# Antibody Fv variants against a Sigma 54 modulation/S30EA-like ribosomal protein

The target is a Sigma 54 modulation/S30EA-like ribosomal protein from Actinophytocola, or possibly one domain of it.

Target sequence: MTQVTTDQVPSVQVQTGSGVDPGAIDHALVQLRAVCAGHQVESVRARLTRTATPGGPSTVTGDATAVVRGRSVRVGGTGHCPRASIDQLCDRLAARLQALATPNRGSVTESTKARITRYSM

Starting Fv, numbered sequentially along each chain: VH: EVQLVQSGAEVKKPGESLKISCRGSGYTSPVNYVGWVRQMPGKGLEWMGIIDLDDSGTRYSPSFQGQVTISADKSINTAYLQWSSLKASDTAMYYCARIGPTPRNPILGFRYWGQGTLVTVSS VL: DIQMTQSPSSLSASVGDRVTITCRASQSIIIFVNWYQQKPGKTPKLLIYAAKYLQSGVPSRFSGSGSGTDFTLTISSLQPEDFATYYCQQDLNLFWTSFGQGTKVEIK

This is the structural model for those sequences.
């Protein structure tokens, strides 16, 4: 079991369990810090574990809990490798953090629509 | 593309006030932080502080706490660096810089830099 | 308050040389060091983030390594355009960063 923790805000803790190379921790740290930046996240804790079905392909499962203004937000991600699992987990965490950031600024104006379109393209 | 455009060079006398600006455009990152970096003539880079344009949350380097004011106007995507009373030792190049993570590029280093504002303070 | 100490403060090298610059943090910063290049009269340019990840568009002769407190920037075969000043920067906390003093790489 390998674990790395930042002691700064946000506090980011990443563990790797069975079947996940500790080298995946660096990618998780980079991604989690980026996703939590711009939000009032106190801490985020993530764990990556590889599981396999007998005779079948293995899967990396990521589980993360973020504490945002005293509230827990939990997300998961899966993939064929640690990077894919981390990427999905972080996409889901980003969506949850955006939903919490400001009450109802989700009304889309013409100016906002244009900005979003350029980003997506 | 992402652009940070700073206000023009300033020539000032000791004791005068000054406010310089850094206006951003073209970025779509949800992270809206602007940092200020001083570079005195012939010297290295010094981090001065950072502001979150979304909520105006500000942090200062201990060396600059109380020496400058960092502020923002979110409506025009602009950060400011301000002195109430300039000293000759404030003569330097001042850069604004920001991080800009995107879904494909989660980089938290200062990836984007303004062109710099040269401030000269002399009698 | 995390101090970043670069070594050496300057060096002279010839085109084609392997150049190594080191940066030491006063406490563990895990992997959270960035490296910048600044040419005279120009803005700094991000080269490497998180100790070892190369920024897009940066030549592969640049590499970074290290973790904890000791970090290294390496230029495997120095080119004429690499004569510049290099800075490390810790960003363990995004709101509390600091730069090293810089390393000037000069032509021999």
């Amino acid at each position: 079991m390998t674990q790395v923790t930042t002691d700064q805000v946000p506090s980011v803790q990443v563990q790797t369990g069975s079947g996940v190379d500790p080298g995946a921790i660096d990618h998780a740290l980079v991604q989690l810090r980026a996703v939590c930046a711009g939000h009032q996240v106190e801490s985020v804790r993530a764990r990556l574990t590889r599981t396999a079905t007998p005779g079948g392909p293995s899967t990396v499962t990521g589980d993360a809990t973020a504490v945002v203004r005293g509230r827990s937000v939990r997300v998961g991600g899966t993939g064929h490798c640690p990077r894919a699992s981390i990427d999905q987990l972080c996409d889901r965490l980003a969506a949850r953090l955006q939903a919490l950031a400001t009450p109802n600024r989700g009304s889309v104006t013409e100016s906002t629509k244009a900005r979003i379109t350029r980003y997506s393209m | 593309e992402v652009q940070l455009v700073q206000s023009g060079a300033e020539v000032k006398k000791p004791g005068e006030s000054l406010k310089i600006s850094c206006r951003g455009s073209g970025y779509t990152s949800p992270v809206n932080y602007v940092g200020w970096v001083r570079q005195m003539p012939g010297k290295g880079l010094e981090w001065m502080g950072i502001i979150d344009l979304d909520d105006s949350g500000t942090r200062y380097s201990p060396s600059f706490q109380g020496q400058v004011t960092i502020s923002a106007d979110k409506s025009i995507n602009t950060a400011y660096l301000q002195w109430s009373s300039l000293k000759a030792s404030d003569t330097a190049m001042y850069y604004c810089a920001r991080i800009g993570p995107t879904p494909r590029n989660p980089i938290l280093g200062f990836r984007y830099w303004g062109q710099g504002t040269l401030v000269t303070v002399s009698s | 308050d995390i101090q970043m100490t670069q070594s050496p403060s300057s060096l002279s090298a010839s085109v084609g040389d392997r150049v190594t610059i080191t940066c030491r943090a006063s406490q563990s910063i895990i992997i959270f060091v960035n490296w910048y290049q600044q040419k005279p009269g120009k803005t700094p340019k991000l080269l490497i983030y998180a100790a070892k990840y190369l920024q897009s568009g940066v030549p592969s002769r640049f590499s970074g390594s290290g973790s904890g407190t000791d970090f290294t920037l390496t230029i495997s075969s120095l080119q004429p355009e690499d004569f510049a000043t290099y800075y490390c920067q810790q960003d363990l906390n995004l709101f509390w960063t600091s730069f090293g003093q810089g390393t000037k790489v000069e032509i021999k």

None of these antibodies was made or assayed, and all structures and effects on binding are computed predictions.

## 1. Light-chain Phe32Val

Light-chain Phe32, in CDR-L1, packed against Leu29 and Arg33 on a target helix. Replacing it with valine brought a large predicted loss relative to the starting design. The variant could not be placed on the target with confidence, so its contacts were unknown. A short, branched side chain probably could not cover the surface that the ring had reached.

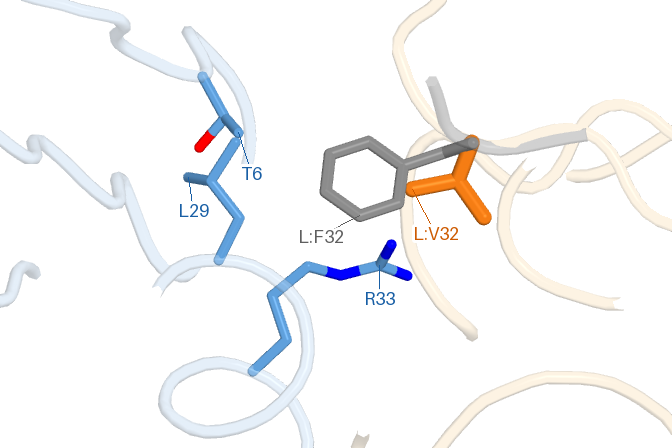
Light-chain Phe32Val laid onto the earlier pose near target Thr6, Leu29 and Arg33, with the old side chain gray, the new one orange and target residues blue. Dashes in these pictures mark polar contacts in a single prediction; the text follows the consensus of the predictions, so the two can differ.

## 2. Heavy-chain Val31Glu

In CDR-H1, heavy-chain Val31 rested on target Ala37. With glutamate there, predicted affinity fell sharply, and the starting design remained the running best. Again no reliable pose emerged. An alanine methyl group offers a carboxylate nothing in return for lost water, which may explain the cost.

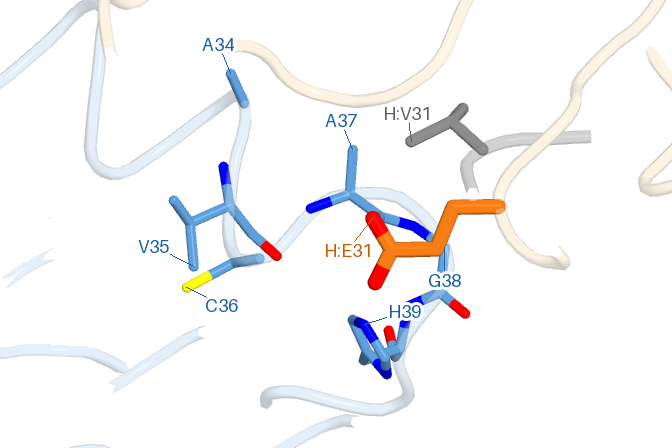
Heavy-chain Val31Glu laid onto the earlier pose beside target residues Ala34 to His39.

## 3. Heavy-chain Pro101Leu

Heavy-chain Pro101, in CDR-H3, only grazed target Ala34. Leucine gave a clear predicted gain, and this variant became the running best. The new side chain packed against Ala34, and the antibody adopted a different pose. Longer nonpolar reach plausibly filled space over the alanine, although removing the proline may also have helped by letting the loop resettle.

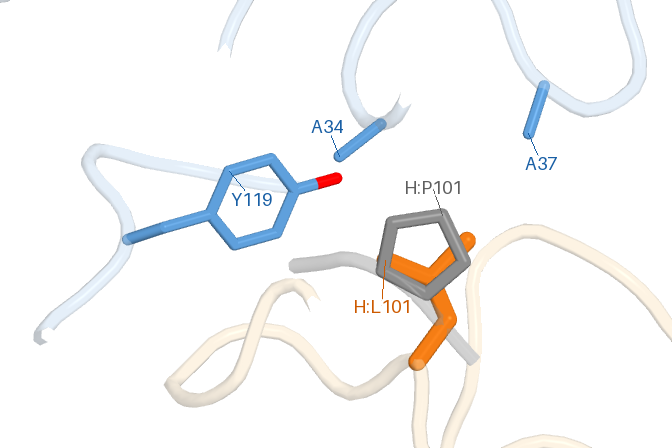
Heavy-chain Pro101Leu with target Ala34, Ala37 and Tyr119.

## 4. Heavy-chain Pro30Thr

In the new running best, heavy-chain Pro30 of CDR-H1 lightly touched Lys113 and Ala114 in the target's C-terminal stretch. Threonine lowered predicted affinity and was not kept. It packed on target Arg115, but that contact evidently did not compensate. Proline's restraint on the loop backbone may have mattered more.

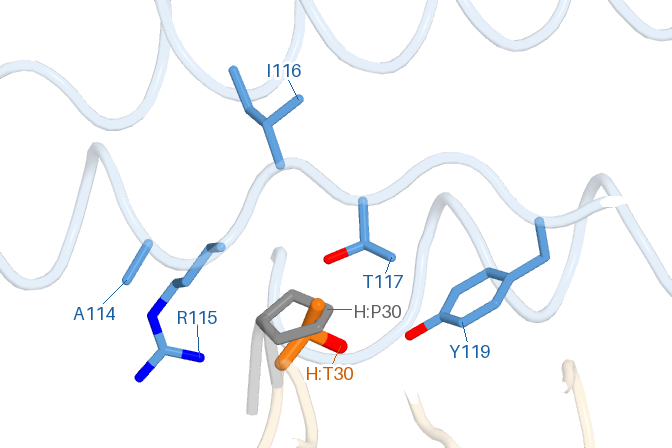
Heavy-chain Pro30Thr with target Ala114 to Thr117 and Tyr119.

## 5. Light-chain Leu94Ile

Light-chain Leu94, in CDR-L3, packed on Val9 near the target's N-terminus. Predicted affinity rose when it became isoleucine, and the substitution joined heavy-chain Pro101Leu in the running best. Ile94 made only glancing contact with Val9, so direct packing did not explain the gain. Branching closer to the backbone may have favored a useful loop shape.

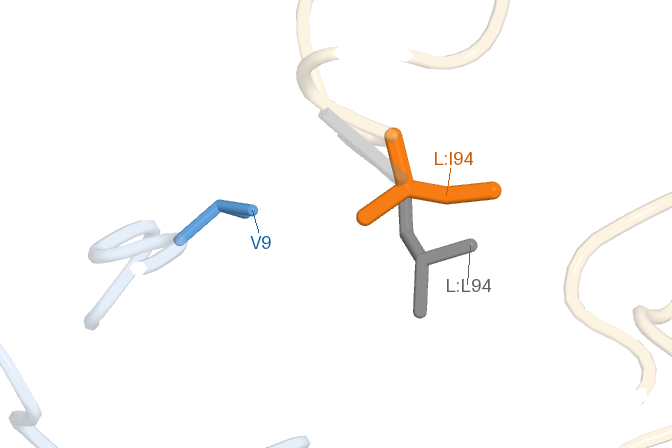
Light-chain Leu94Ile beside target Val9.

## 6. Heavy-chain Arg104Ala

Heavy-chain Arg104, in CDR-H3, hydrogen-bonded to target Ser120 through its backbone. Trimming it to alanine left predicted affinity about level, and the running best kept arginine. Ala104 merely brushed target Tyr119 and Ser120, and heavy-chain Arg59 stopped packing on target Thr5. Apparently neither the long, charged side chain nor these particular contacts were essential.

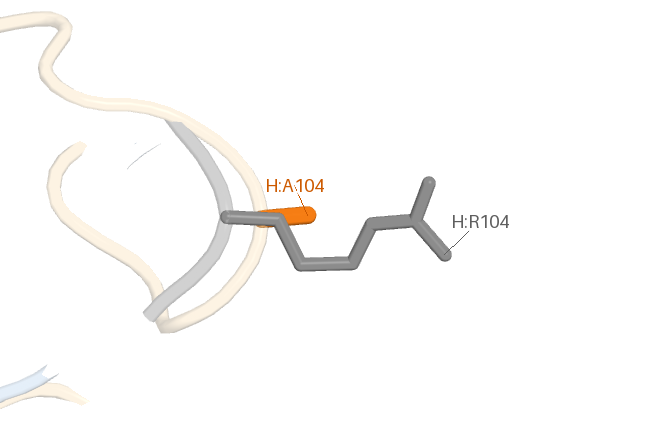
Heavy-chain Arg104Ala, with no target residue near enough to be drawn.

## 7. Heavy-chain Pro30Leu

Heavy-chain Pro30, which by now packed on target Ile116, was changed to leucine. A large predicted loss followed, and proline stayed. Leu30 packed on target Ala114 and Arg115 instead. Heavy-chain Arg59 gained a hydrogen bond to target Thr6, while heavy-chain Leu101 lost its packing on target Tyr119. Since both a small polar residue and a larger nonpolar one fared worse here, proline's fixed geometry was the likelier asset.

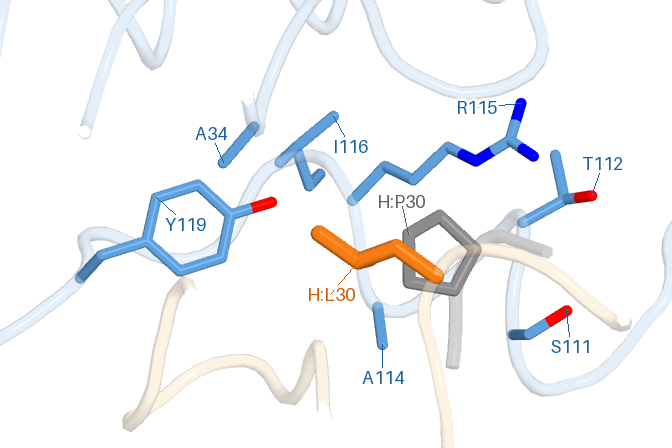
Heavy-chain Pro30Leu among target residues including Ala114, Arg115, Ile116 and Tyr119.

## 8. Heavy-chain Asp54Glu

Heavy-chain Asp54, in CDR-H2, had no persistent contact with the target. Lengthening it to glutamate caused a steep fall in predicted affinity, and the variant was set aside.

Glu54 just reached target Arg115, and the pose shifted. Heavy-chain Tyr33 gained a hydrogen bond to the backbone of target Gly38. However, the salt bridge from heavy-chain Arg59 to target Asp7 disappeared, as did the hydrogen bonds from heavy-chain Arg104 and light-chain Tyr53 to the backbone of target Ser120 and His27, respectively. With charge unchanged, the shorter aspartate may have been needed to shape its own loop.

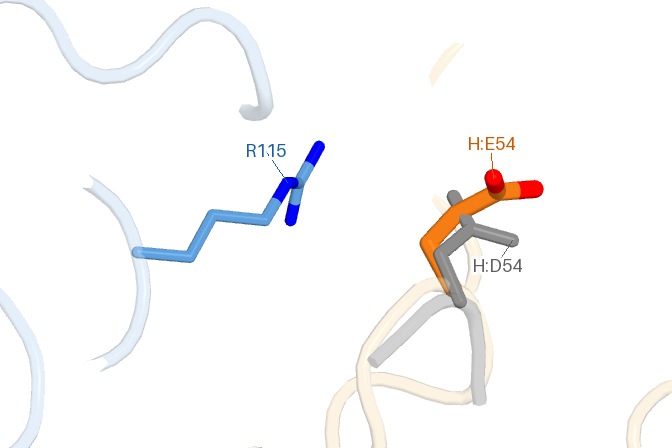
Heavy-chain Asp54Glu near target Arg115, with the old binder laid onto the new pose.

## 9. Heavy-chain Ser29Phe

Heavy-chain Ser29, in CDR-H1, also lacked a lasting target contact. Phenylalanine produced a predicted loss and was not carried forward. The ring found no steady partner either, so the contacts gave no explanation. Its bulk may have disturbed the loop carrying heavy-chain Pro30 and Val31.

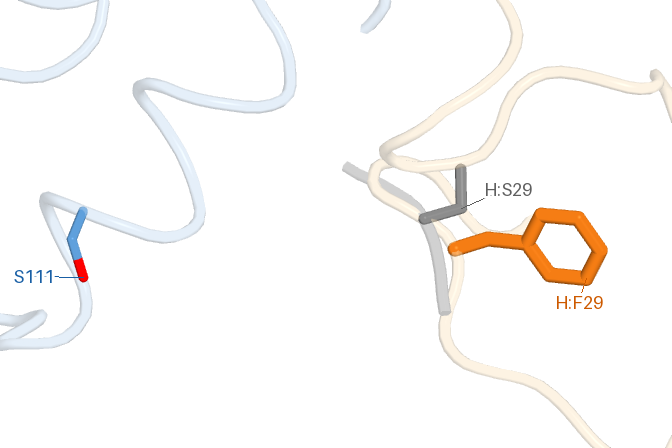
Heavy-chain Ser29Phe with target Ser111.

## 10. Heavy-chain Pro103Gly

Within CDR-H3, heavy-chain Pro103 skimmed target Arg118 and Tyr119. Predicted affinity dropped heavily with glycine, leaving the running best unchanged.

Gly103 held no steady contact, and the pose moved. Heavy-chain Arg104 exchanged its backbone pairing with target Ser120 for a salt bridge to target Asp91. Heavy-chain Pro106 came off target Tyr119, and heavy-chain Arg59 off target Thr5. Replacing the most constrained residue with the most flexible one probably loosened the loop that met the target's C-terminal stretch.

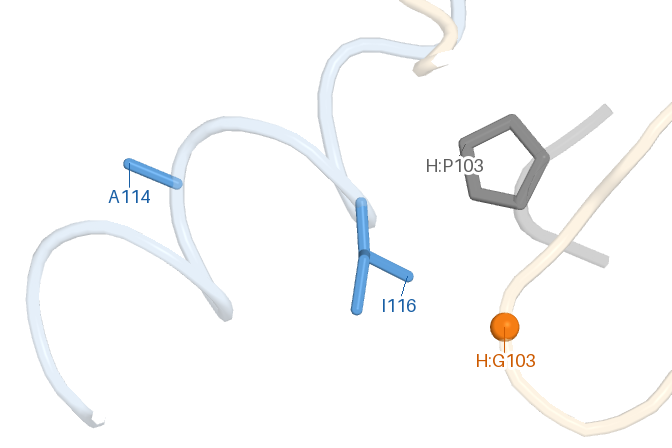
Heavy-chain Pro103Gly with target Ala114 and Ile116.

## 11. Light-chain Tyr49Val

Light-chain Tyr49, a framework residue, made slight contact with target Val30 and Met121. Valine lowered predicted affinity, so tyrosine was retained. Val49 no longer touched the target consistently. Elsewhere, heavy-chain Leu101 lost target Tyr119, heavy-chain Arg104 lost its backbone pairing with target Ser120, and light-chain Asn93 lost target Val9. These scattered effects suggested that the ring supported the surrounding loops.

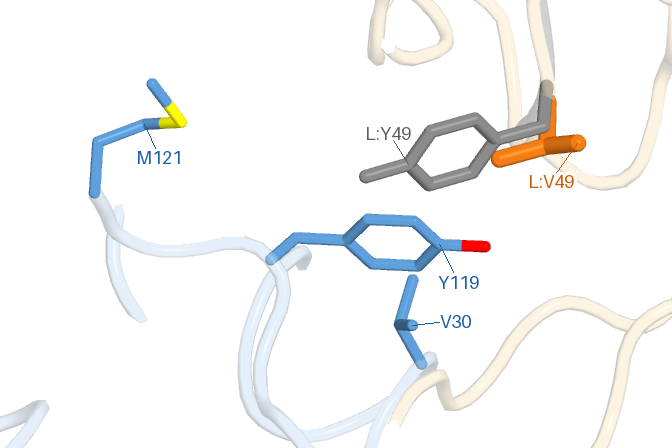
Light-chain Tyr49Val with target Val30, Tyr119 and Met121.

## 12. Heavy-chain Gly57Val

Heavy-chain Gly57, in CDR-H2, lay lightly against target Val4 and Thr5. Valine made no appreciable difference to predicted affinity and was not adopted. It packed on target Gln3, while heavy-chain Arg59 lost its packing on target Thr5. One contact with the N-terminal stretch seemed to have been traded for another of similar worth.

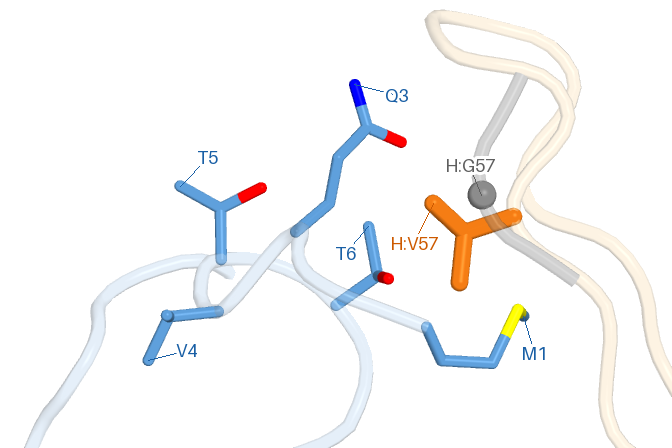
Heavy-chain Gly57Val with target Met1 and Gln3 to Thr6.

## 13. Light-chain Ile31Phe

In CDR-L1, light-chain Ile31 packed against Asp26 and Leu29 of the target helix. The change to phenylalanine led to a large predicted loss and was discarded. No dependable pose was obtained, leaving the cause uncertain. The ring may have been too bulky for a site that isoleucine already fitted.

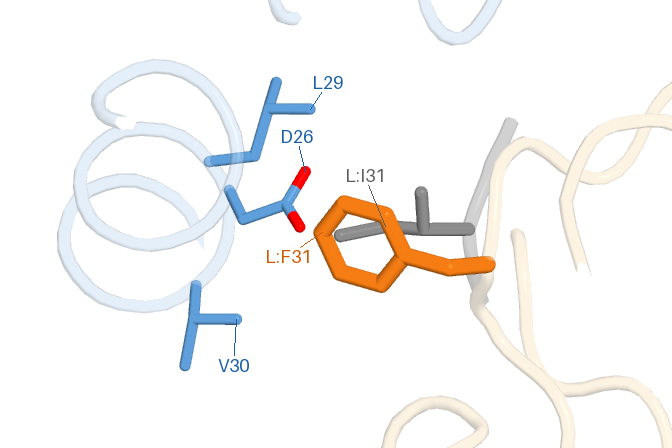
Light-chain Ile31Phe laid onto the earlier pose beside target Asp26, Leu29 and Val30.

## 14. Heavy-chain Tyr27Arg

Heavy-chain Tyr27, in CDR-H1, made no sustained contact with the target. With arginine in its place, predicted affinity fell far below that of the running best, which kept tyrosine.

In a shifted pose, Arg27 packed on target Met121 and heavy-chain Pro30 on target Arg118. Heavy-chain Pro106 lost Met121, and the contacts of heavy-chain Arg59 with target Thr5 and heavy-chain Arg104 with the target Ser120 backbone also went. An aromatic residue here often braces CDR-H1 against its own domain, a role that arginine probably filled poorly.

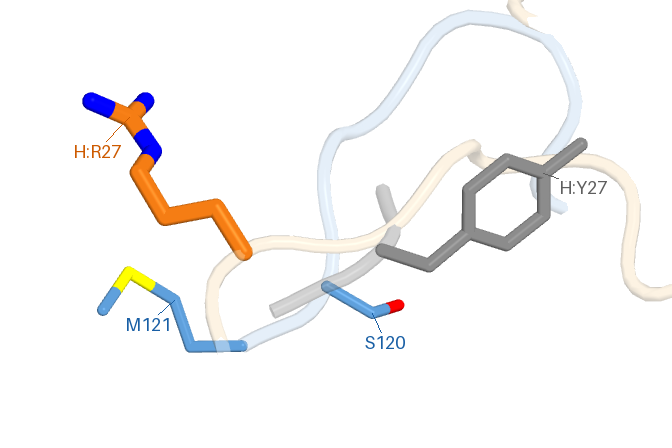
Heavy-chain Tyr27Arg near target Ser120 and Met121, with the old binder laid onto the new pose.

## 15. Heavy-chain Thr102Val

Heavy-chain Thr102, in CDR-H3, touched target Tyr119 only faintly. Valine, which replaces its hydroxyl with a methyl group, gave a large predicted loss and was not kept.

Val102 had no stable target contact, and the pose shifted. Heavy-chain Arg104 now packed on target Asp87 and formed a salt bridge with target Asp91, and heavy-chain Pro106 packed on target Ala34. Heavy-chain Arg59 lost both target Thr5 and its salt bridge to target Asp7, while heavy-chain Leu101 left target Tyr119. Because the two side chains are so similar in size, the hydroxyl may have helped hold the loop in shape.

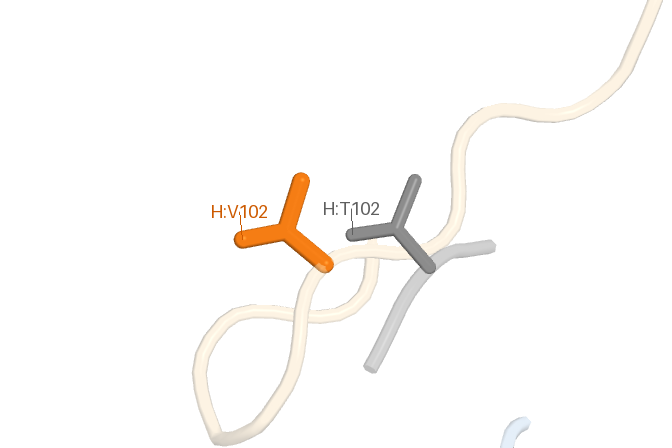
Heavy-chain Thr102Val, with the old binder laid onto the new pose and no target residue near enough to be drawn.

## The resulting design and the target's preferences

The best design overall was variant 5, carrying heavy-chain Pro101Leu and light-chain Leu94Ile. It showed a large predicted gain over the starting design, and its interface was modelled with moderate confidence.

Final sequence: VH: EVQLVQSGAEVKKPGESLKISCRGSGYTSPVNYVGWVRQMPGKGLEWMGIIDLDDSGTRYSPSFQGQVTISADKSINTAYLQWSSLKASDTAMYYCARIGLTPRNPILGFRYWGQGTLVTVSS VL: DIQMTQSPSSLSASVGDRVTITCRASQSIIIFVNWYQQKPGKTPKLLIYAAKYLQSGVPSRFSGSGSGTDFTLTISSLQPEDFATYYCQQDLNIFWTSFGQGTKVEIK

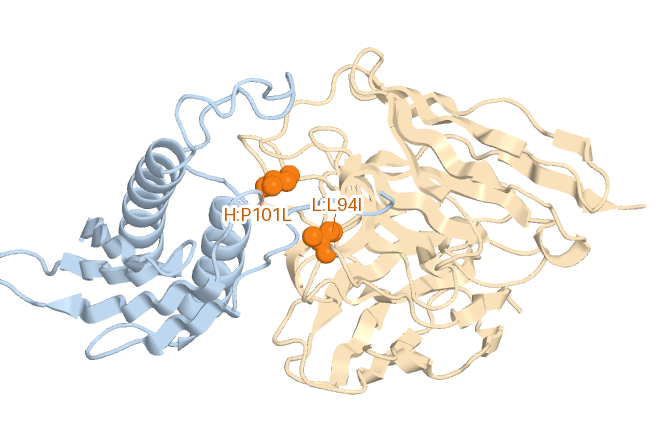
The whole final complex, with the target pale blue, the binder pale orange and the side chains that differ from the start as orange spheres.

The predictions favored well-fitted nonpolar side chains along the target surface from Asp26 to Ala37. These were light-chain Ile31 on Asp26 and Leu29, light-chain Phe32 on Arg33, heavy-chain Leu101 on Ala34 and heavy-chain Val31 on Ala37. Heavy-chain Pro106 and Leu108 and light-chain Tyr53 added packing, and light-chain Lys52 and Asp91 formed salt bridges with target Asp26 and Arg33, though none of these was varied.

The target's two ends extended the modelled interface. Near the N-terminus, heavy-chain Arg59 paired with target Asp7 and light-chain Asn93 and Phe95 packed on target Val9, with isoleucine preferred to leucine at light-chain position 94. Near the C-terminus, target Ile116, Tyr119 and Met121 met nonpolar groups from CDR-H1 and CDR-H3. Heavy-chain positions 57 and 104 each tolerated the substitution tried.

The predictions also favored keeping residues that probably shaped the loops, even where they touched the target little or not at all: heavy-chain Tyr27, Ser29, Pro30, Asp54, Thr102 and Pro103, and light-chain Tyr49. They argued against an acidic side chain facing target Ala37, a ring at light-chain position 31, a small side chain at light-chain position 32, and new contacts gained by displacing the established pose of the running best.